# Shaping a nanobody against a gamma-butyrobetaine hydroxylase-like domain

A protein surface built from β-strands poses a mixed chemical problem. Exposed backbone groups need hydrogen-bond partners, nonpolar side chains need cover, and charges need compatible neighbours. Our target, a gamma-butyrobetaine hydroxylase-like N-terminal domain-containing protein from Betaproteobacteria, presented all three demands at one site.

Target sequence: MPNDFAPAEIRQLPASGALEIKWNDGLVSHLKDAELRRACRCTTCRQLTDKMLPIPCPEAISILSIVPVGSYAIQISFNDGHDRGIFPWEYLRQLGGGK

Starting nanobody: QVQLQESGGGTVQPGGSLKLSCSAAPEPGYVVLLMGWFRQAPGQEREFVAGINLIIDRTYYADSVKGRFTISRDNAMNAVYLQMNSVKAEDTAVYYCAADLRWSLDIPGQEWAYWGQGTQVTVSS

All structures and outcomes here came from computation, with no affinity measured. Numbering is sequential along each chain and follows no antibody scheme.

Initially, the binder's CDR3 ran along a target strand, with Leu101, Trp103 and Leu105 making backbone hydrogen bonds to Gln12, Ile10 and Ala8, respectively. CDR1 also engaged Gln12, while CDR2 reached the target's Ile66 and Trp89. Each step was compared with the baseline, the best design up to then. Mutations always refer to the binder.

## W103S+D106R

W103S+D106R was expected to reduce affinity sharply. In CDR3, Trp103 had covered the target's Pro7, Ala8 and Ile10, whereas Asp106 had no consistent partner. The variant could not be placed reliably, and this step alone could not apportion the blame.

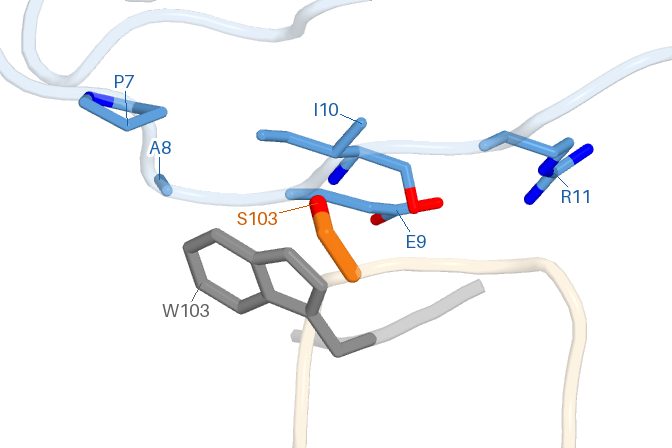
W103S overlaid on the earlier pose near target Pro7 to Arg11, with the old side chain gray, the new one orange and target residues blue. Dashes in these pictures mark polar contacts in a single prediction; the description keeps to bonds found in a majority of the models.

## L105D

Computed binding fell steeply with L105D. The binder's Leu105 had rested against the target's Ala8 and bonded to its backbone. Aspartate left the binding mode uncertain, perhaps because a carboxylate is costly to shield from water beside a methyl group.

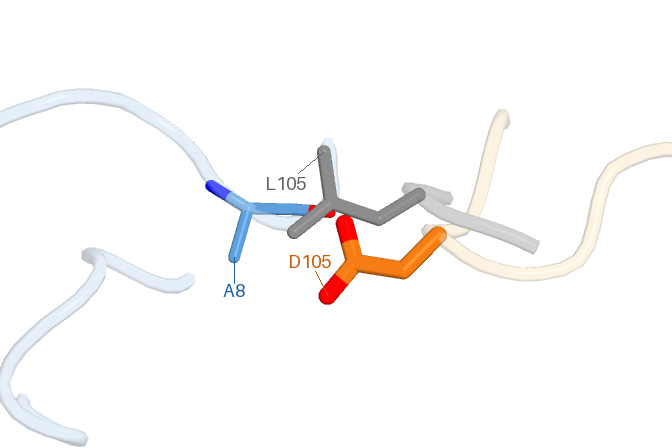
L105D overlaid on the earlier pose beside target Ala8.

## D106R

D106R alone gave a large predicted loss. Asp106 had made no lasting target contact, and the variant had no dependable pose, so contacts offered no explanation. Reversing the charge may have disturbed CDR3 itself.

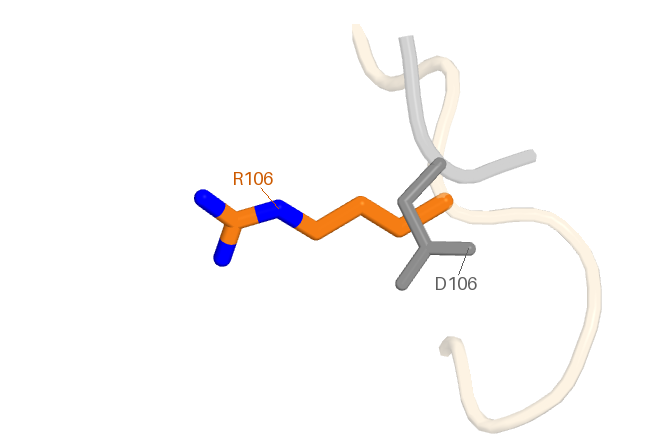
D106R overlaid on the earlier pose, with no target residue near enough to draw.

## Y30N+S104N

The predicted effect of Y30N+S104N was strongly negative. Tyr30 in CDR1 had lain against the target's Pro14, and Ser104 in CDR3 against Glu9. Aromatic rings pair well with proline, so removing one could explain the unresolved pose, although Asn104 might also have contributed.

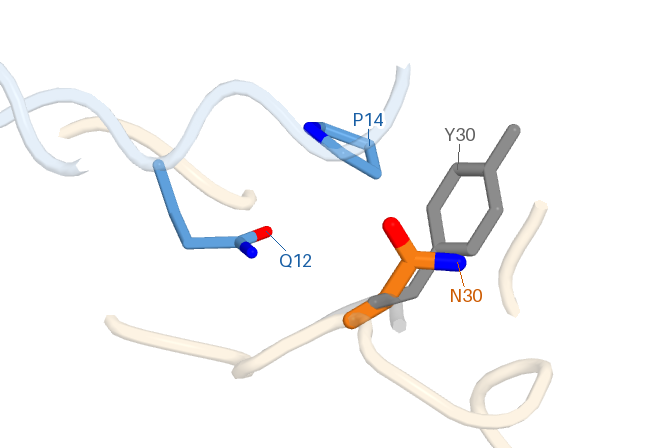
Y30N overlaid on the earlier pose near target Gln12 and Pro14.

## L33P+S104H

With L33P+S104H, computed binding went far down. Leu33 in CDR1 had spanned the target's Ile10, Arg11 and Gln12. Proline shortened that reach and restricted the backbone, while histidine added bulk near the target's Glu9. Either might have cost the variant its defined pose.

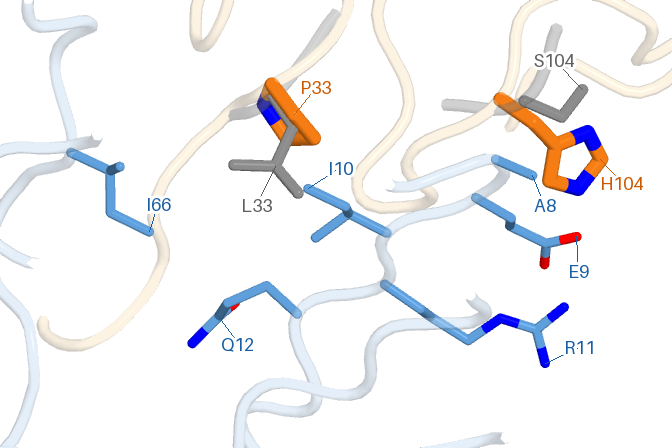
L33P+S104H overlaid on the earlier pose near target Ala8 to Gln12 and Ile66.

## G29L+Y30M

G29L+Y30M brought a heavy predicted loss. In CDR1, the backbone of Gly29 had bonded to the target's Gln12, next to Tyr30 on Pro14. No convincing complex emerged, possibly because of lost glycine flexibility, the missing ring, or both.

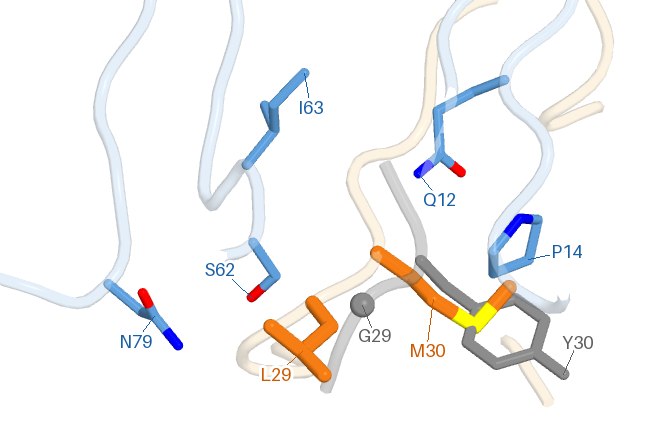
G29L+Y30M overlaid on the earlier pose near target Gln12, Pro14 and Ile63.

## W103S

W103S by itself was expected to reduce affinity greatly, and the pose became unreliable. Serine could in principle keep the backbone bond to the target's Ile10, but could not replace the indole's coverage of Pro7, Ala8 and Ile10. Each half of W103S+D106R was thus damaging alone.

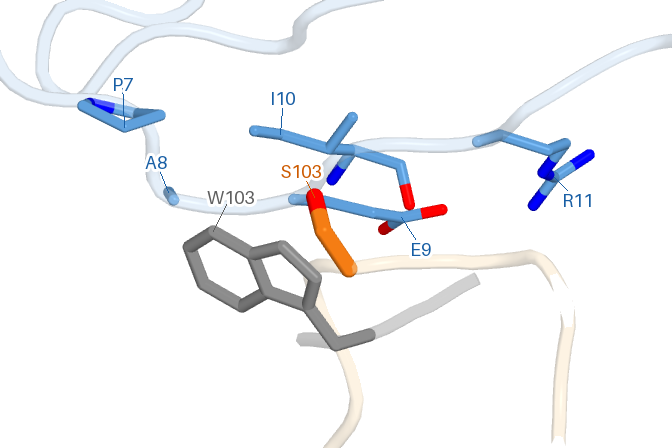
W103S overlaid on the earlier pose along target Pro7 to Arg11.

## L105S

For L105S, the predicted effect was severely negative. The leucine's contact with the target's Ala8 gave way to an uncertain pose. Since neutral serine fared like aspartate, lost nonpolar bulk seemed a better explanation than charge alone.

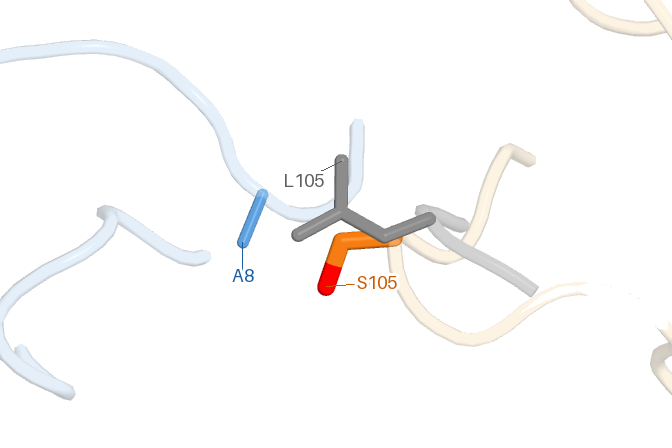
L105S beside target Ala8.

## L33Q

Computed binding dropped sharply with L33Q. Glutamine is near leucine in size, yet this variant found no settled position. Its amide probably suited the target's Ile10 and the hydrocarbon stems of Arg11 and Gln12 less well.

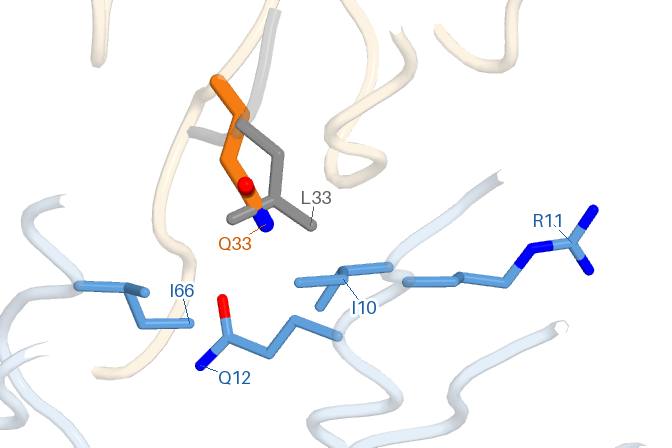
L33Q near target Ile10, Arg11, Gln12 and Ile66.

## R102D

R102D produced a large predicted loss. Arg102 in CDR3 had lain against the target's Glu9 and Arg11, close to the latter's positive charge. Aspartate would exchange that repulsion for one with Glu9 and offer less packing surface, which may explain why no clear pose remained.

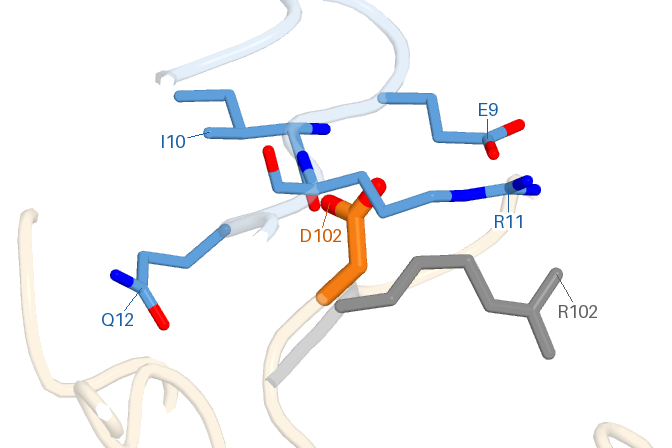
R102D overlaid on the earlier pose beside target Glu9 to Gln12.

## Y30H+R102A

Y30H+R102A was expected to reduce affinity substantially. Histidine put a smaller, more polar ring where tyrosine had met the target's Pro14, and alanine removed most of the side chain lying over Glu9 and Arg11. The complex was poorly defined, and the two effects were inseparable.

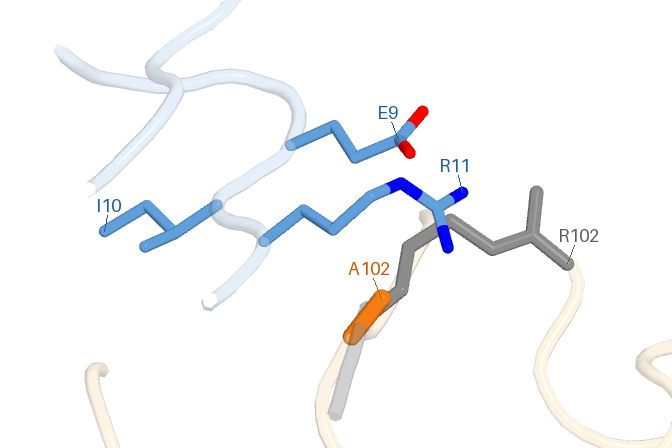
R102A near target Glu9, Ile10 and Arg11.

## N53S

N53S gave a large predicted gain and became the baseline. Neither asparagine nor serine at this CDR2 position touched the target consistently. However, the binder's Ile56 replaced Ile55 against the target's Trp89, suggesting that the smaller residue let the loop settle differently.

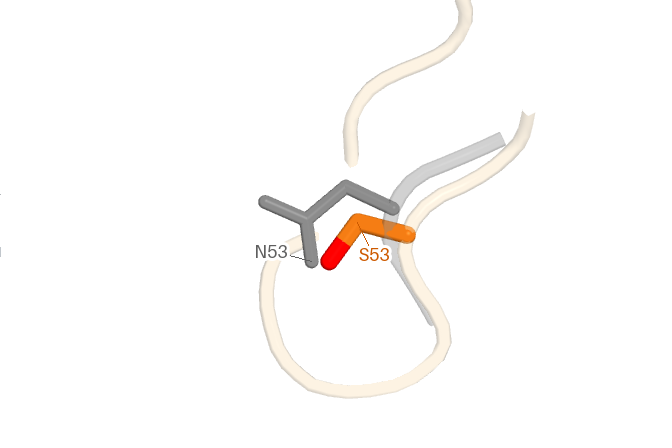
N53S, with no target residue near enough to draw.

## L34A+R102Y

Computed binding went up with L34A+R102Y, and both mutations were carried forward. In the baseline, Arg102 had formed a salt bridge with the target's Glu9 but still sat near Arg11. Tyrosine packed against both and hydrogen-bonded to Glu9, without the repulsion. The binder's Ile55 regained Trp89, while Ser104 eased away from Glu9. Position 34 in CDR1 had no regular target contact before or after, but an indirect contribution remained possible.

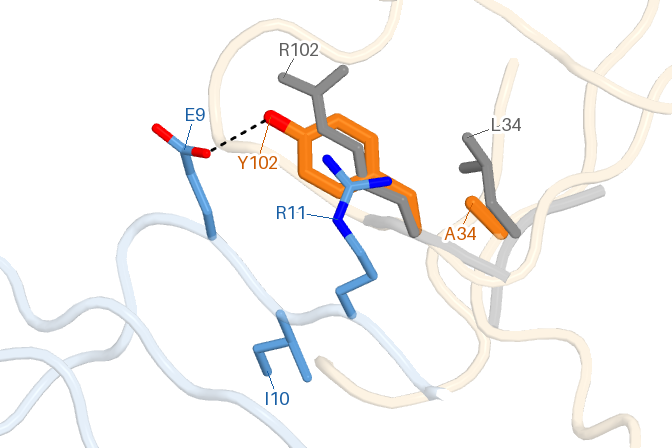
L34A+R102Y near target Glu9, Ile10 and Arg11.

## L33Y

The predicted effect of L33Y was strongly negative. Leucine's fit against the target's Ile10, Arg11 and Gln12 was replaced by no trustworthy arrangement. The larger ring, with its polar hydroxyl, probably did not suit that space.

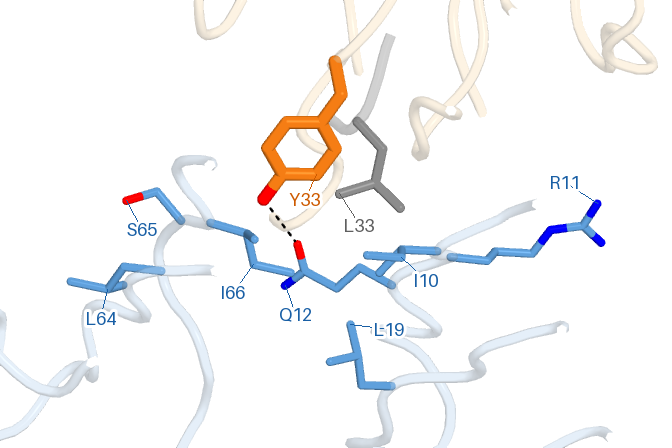
L33Y near target Ile10 to Gln12, Leu19 and Ile66.

## G29V+L33T

G29V+L33T was expected to reduce affinity, though less drastically. Val29 kept the backbone bond to the target's Gln12, and the binder's Leu101 gained packing there. Thr33, however, only grazed Ile10 and Gln12. Its shorter reach was a plausible cause, although the pair was not separated.

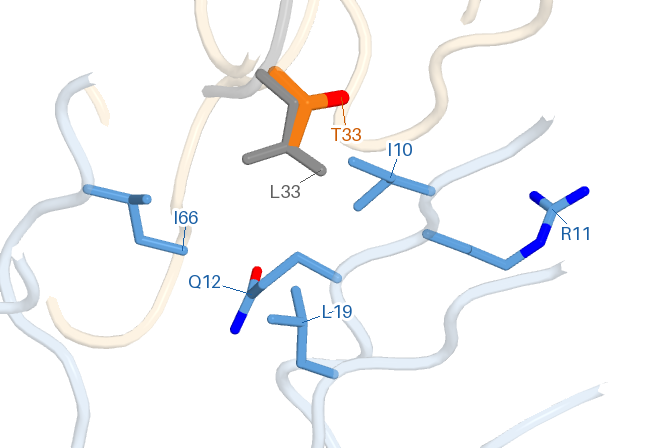
L33T near target Ile10 to Gln12, Leu19 and Ile66.

## D57P+S104D

D57P+S104D led to a major predicted loss. Asp57 in CDR2 had rested on the target's Pro68, whereas proline merely brushed Tyr72. Ser104 had lightly touched Ala8 and Glu9, but aspartate instead contacted and hydrogen-bonded to Thr43. These new partners suggested a displaced binder, perhaps reflecting a stiffened CDR2 or repulsion from Glu9.

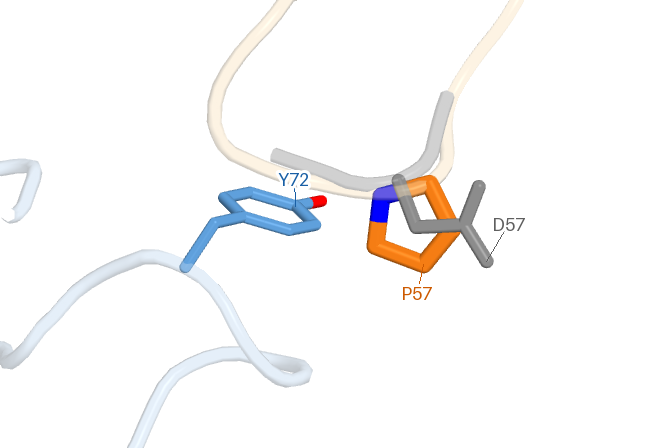
D57P near target Tyr72, with the old binder overlaid on the new pose.

## Y102I

Y102I left computed binding essentially unchanged, and the baseline kept tyrosine. Isoleucine lost the hydrogen bond to the target's Glu9 but still packed against Glu9 and Arg11. Uncharged bulk therefore seemed to matter more than that bond.

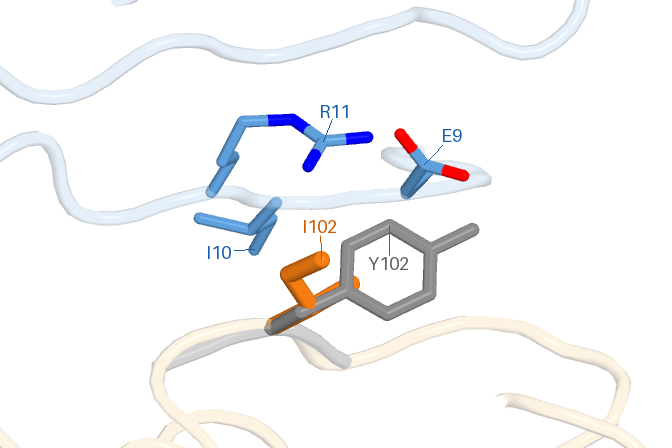
Y102I beside target Glu9, Ile10 and Arg11.

## L33N+I107P

Computed binding fell a long way with L33N+I107P, and no pose was well supported. Asparagine put a short amide where leucine had covered the target's Ile10 to Gln12, echoing L33Q. Ile107 had no persistent target contact, but proline could also have distorted CDR3.

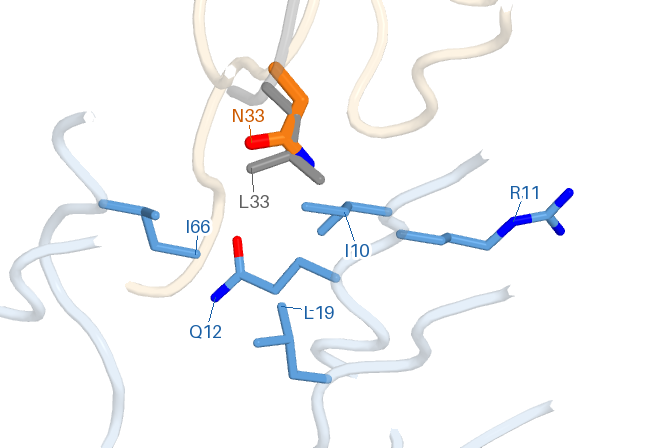
L33N near target Ile10 to Gln12, Leu19 and Ile66.

## G29P+I55F

G29P+I55F resulted in a large predicted loss. Pro29 retained the backbone bond to the target's Gln12, and Phe55 met the same nonpolar residues as isoleucine had: Ile10, Ile66, Ile74 and Trp89. The binder's Leu33 did lose contact with Gln12, but the contacts hardly explained so large a drop. Crowding or loop strain was possible.

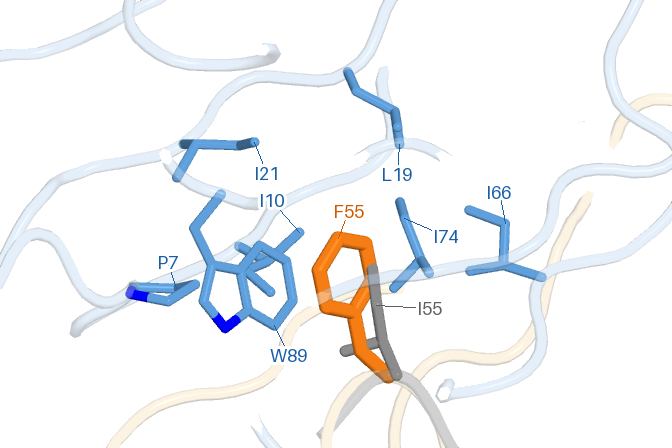
I55F near target Ile10, Ile66, Ile74 and Trp89.

## The resulting design and what the target favored

The best design carried L34A+N53S+R102Y. Its modelled interface was confident, and its predicted binding was far better than at the start.

Final nanobody: QVQLQESGGGTVQPGGSLKLSCSAAPEPGYVVLAMGWFRQAPGQEREFVAGISLIIDRTYYADSVKGRFTISRDNAMNAVYLQMNSVKAEDTAVYYCAADLYWSLDIPGQEWAYWGQGTQVTVSS

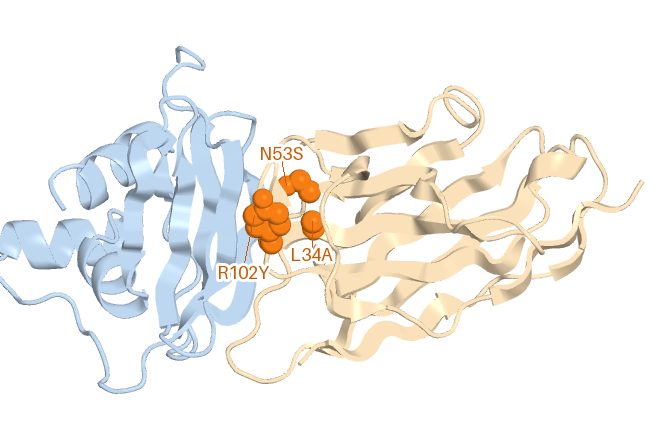
The final complex, with the target pale blue, the binder pale orange and side chains changed from the start as orange spheres.

The predictions favored a CDR3 that paired with the target's backbone at Ala8, Ile10 and Gln12 and covered it with substantial side chains, notably the indole of Trp103 and the hydrocarbon of Leu105. Binder position 102, facing the opposite charges of Glu9 and Arg11, did well with bulky, neutral tyrosine or isoleucine.

In CDR1, the predictions favored a medium-sized aliphatic residue at position 33, where every variant lacking leucine lost ground. The binder's Tyr30 covered Pro14, while Gly29 and Val31 bonded to Gln12, although Tyr30 and Gly29 were changed only in pairs and Val31 never. In CDR2, small Ser53 was preferred, with Ile55 and Ile56 covering the target's nonpolar patch around Trp89 and Asp57 meeting Pro68.

The predictions argued against small polar residues at binder positions 103 and 105, aspartate at 102, and polar or oversized residues at 33. They also disfavored arginine at 106, which showed, as N53S did, that a position without direct target contact could still matter greatly.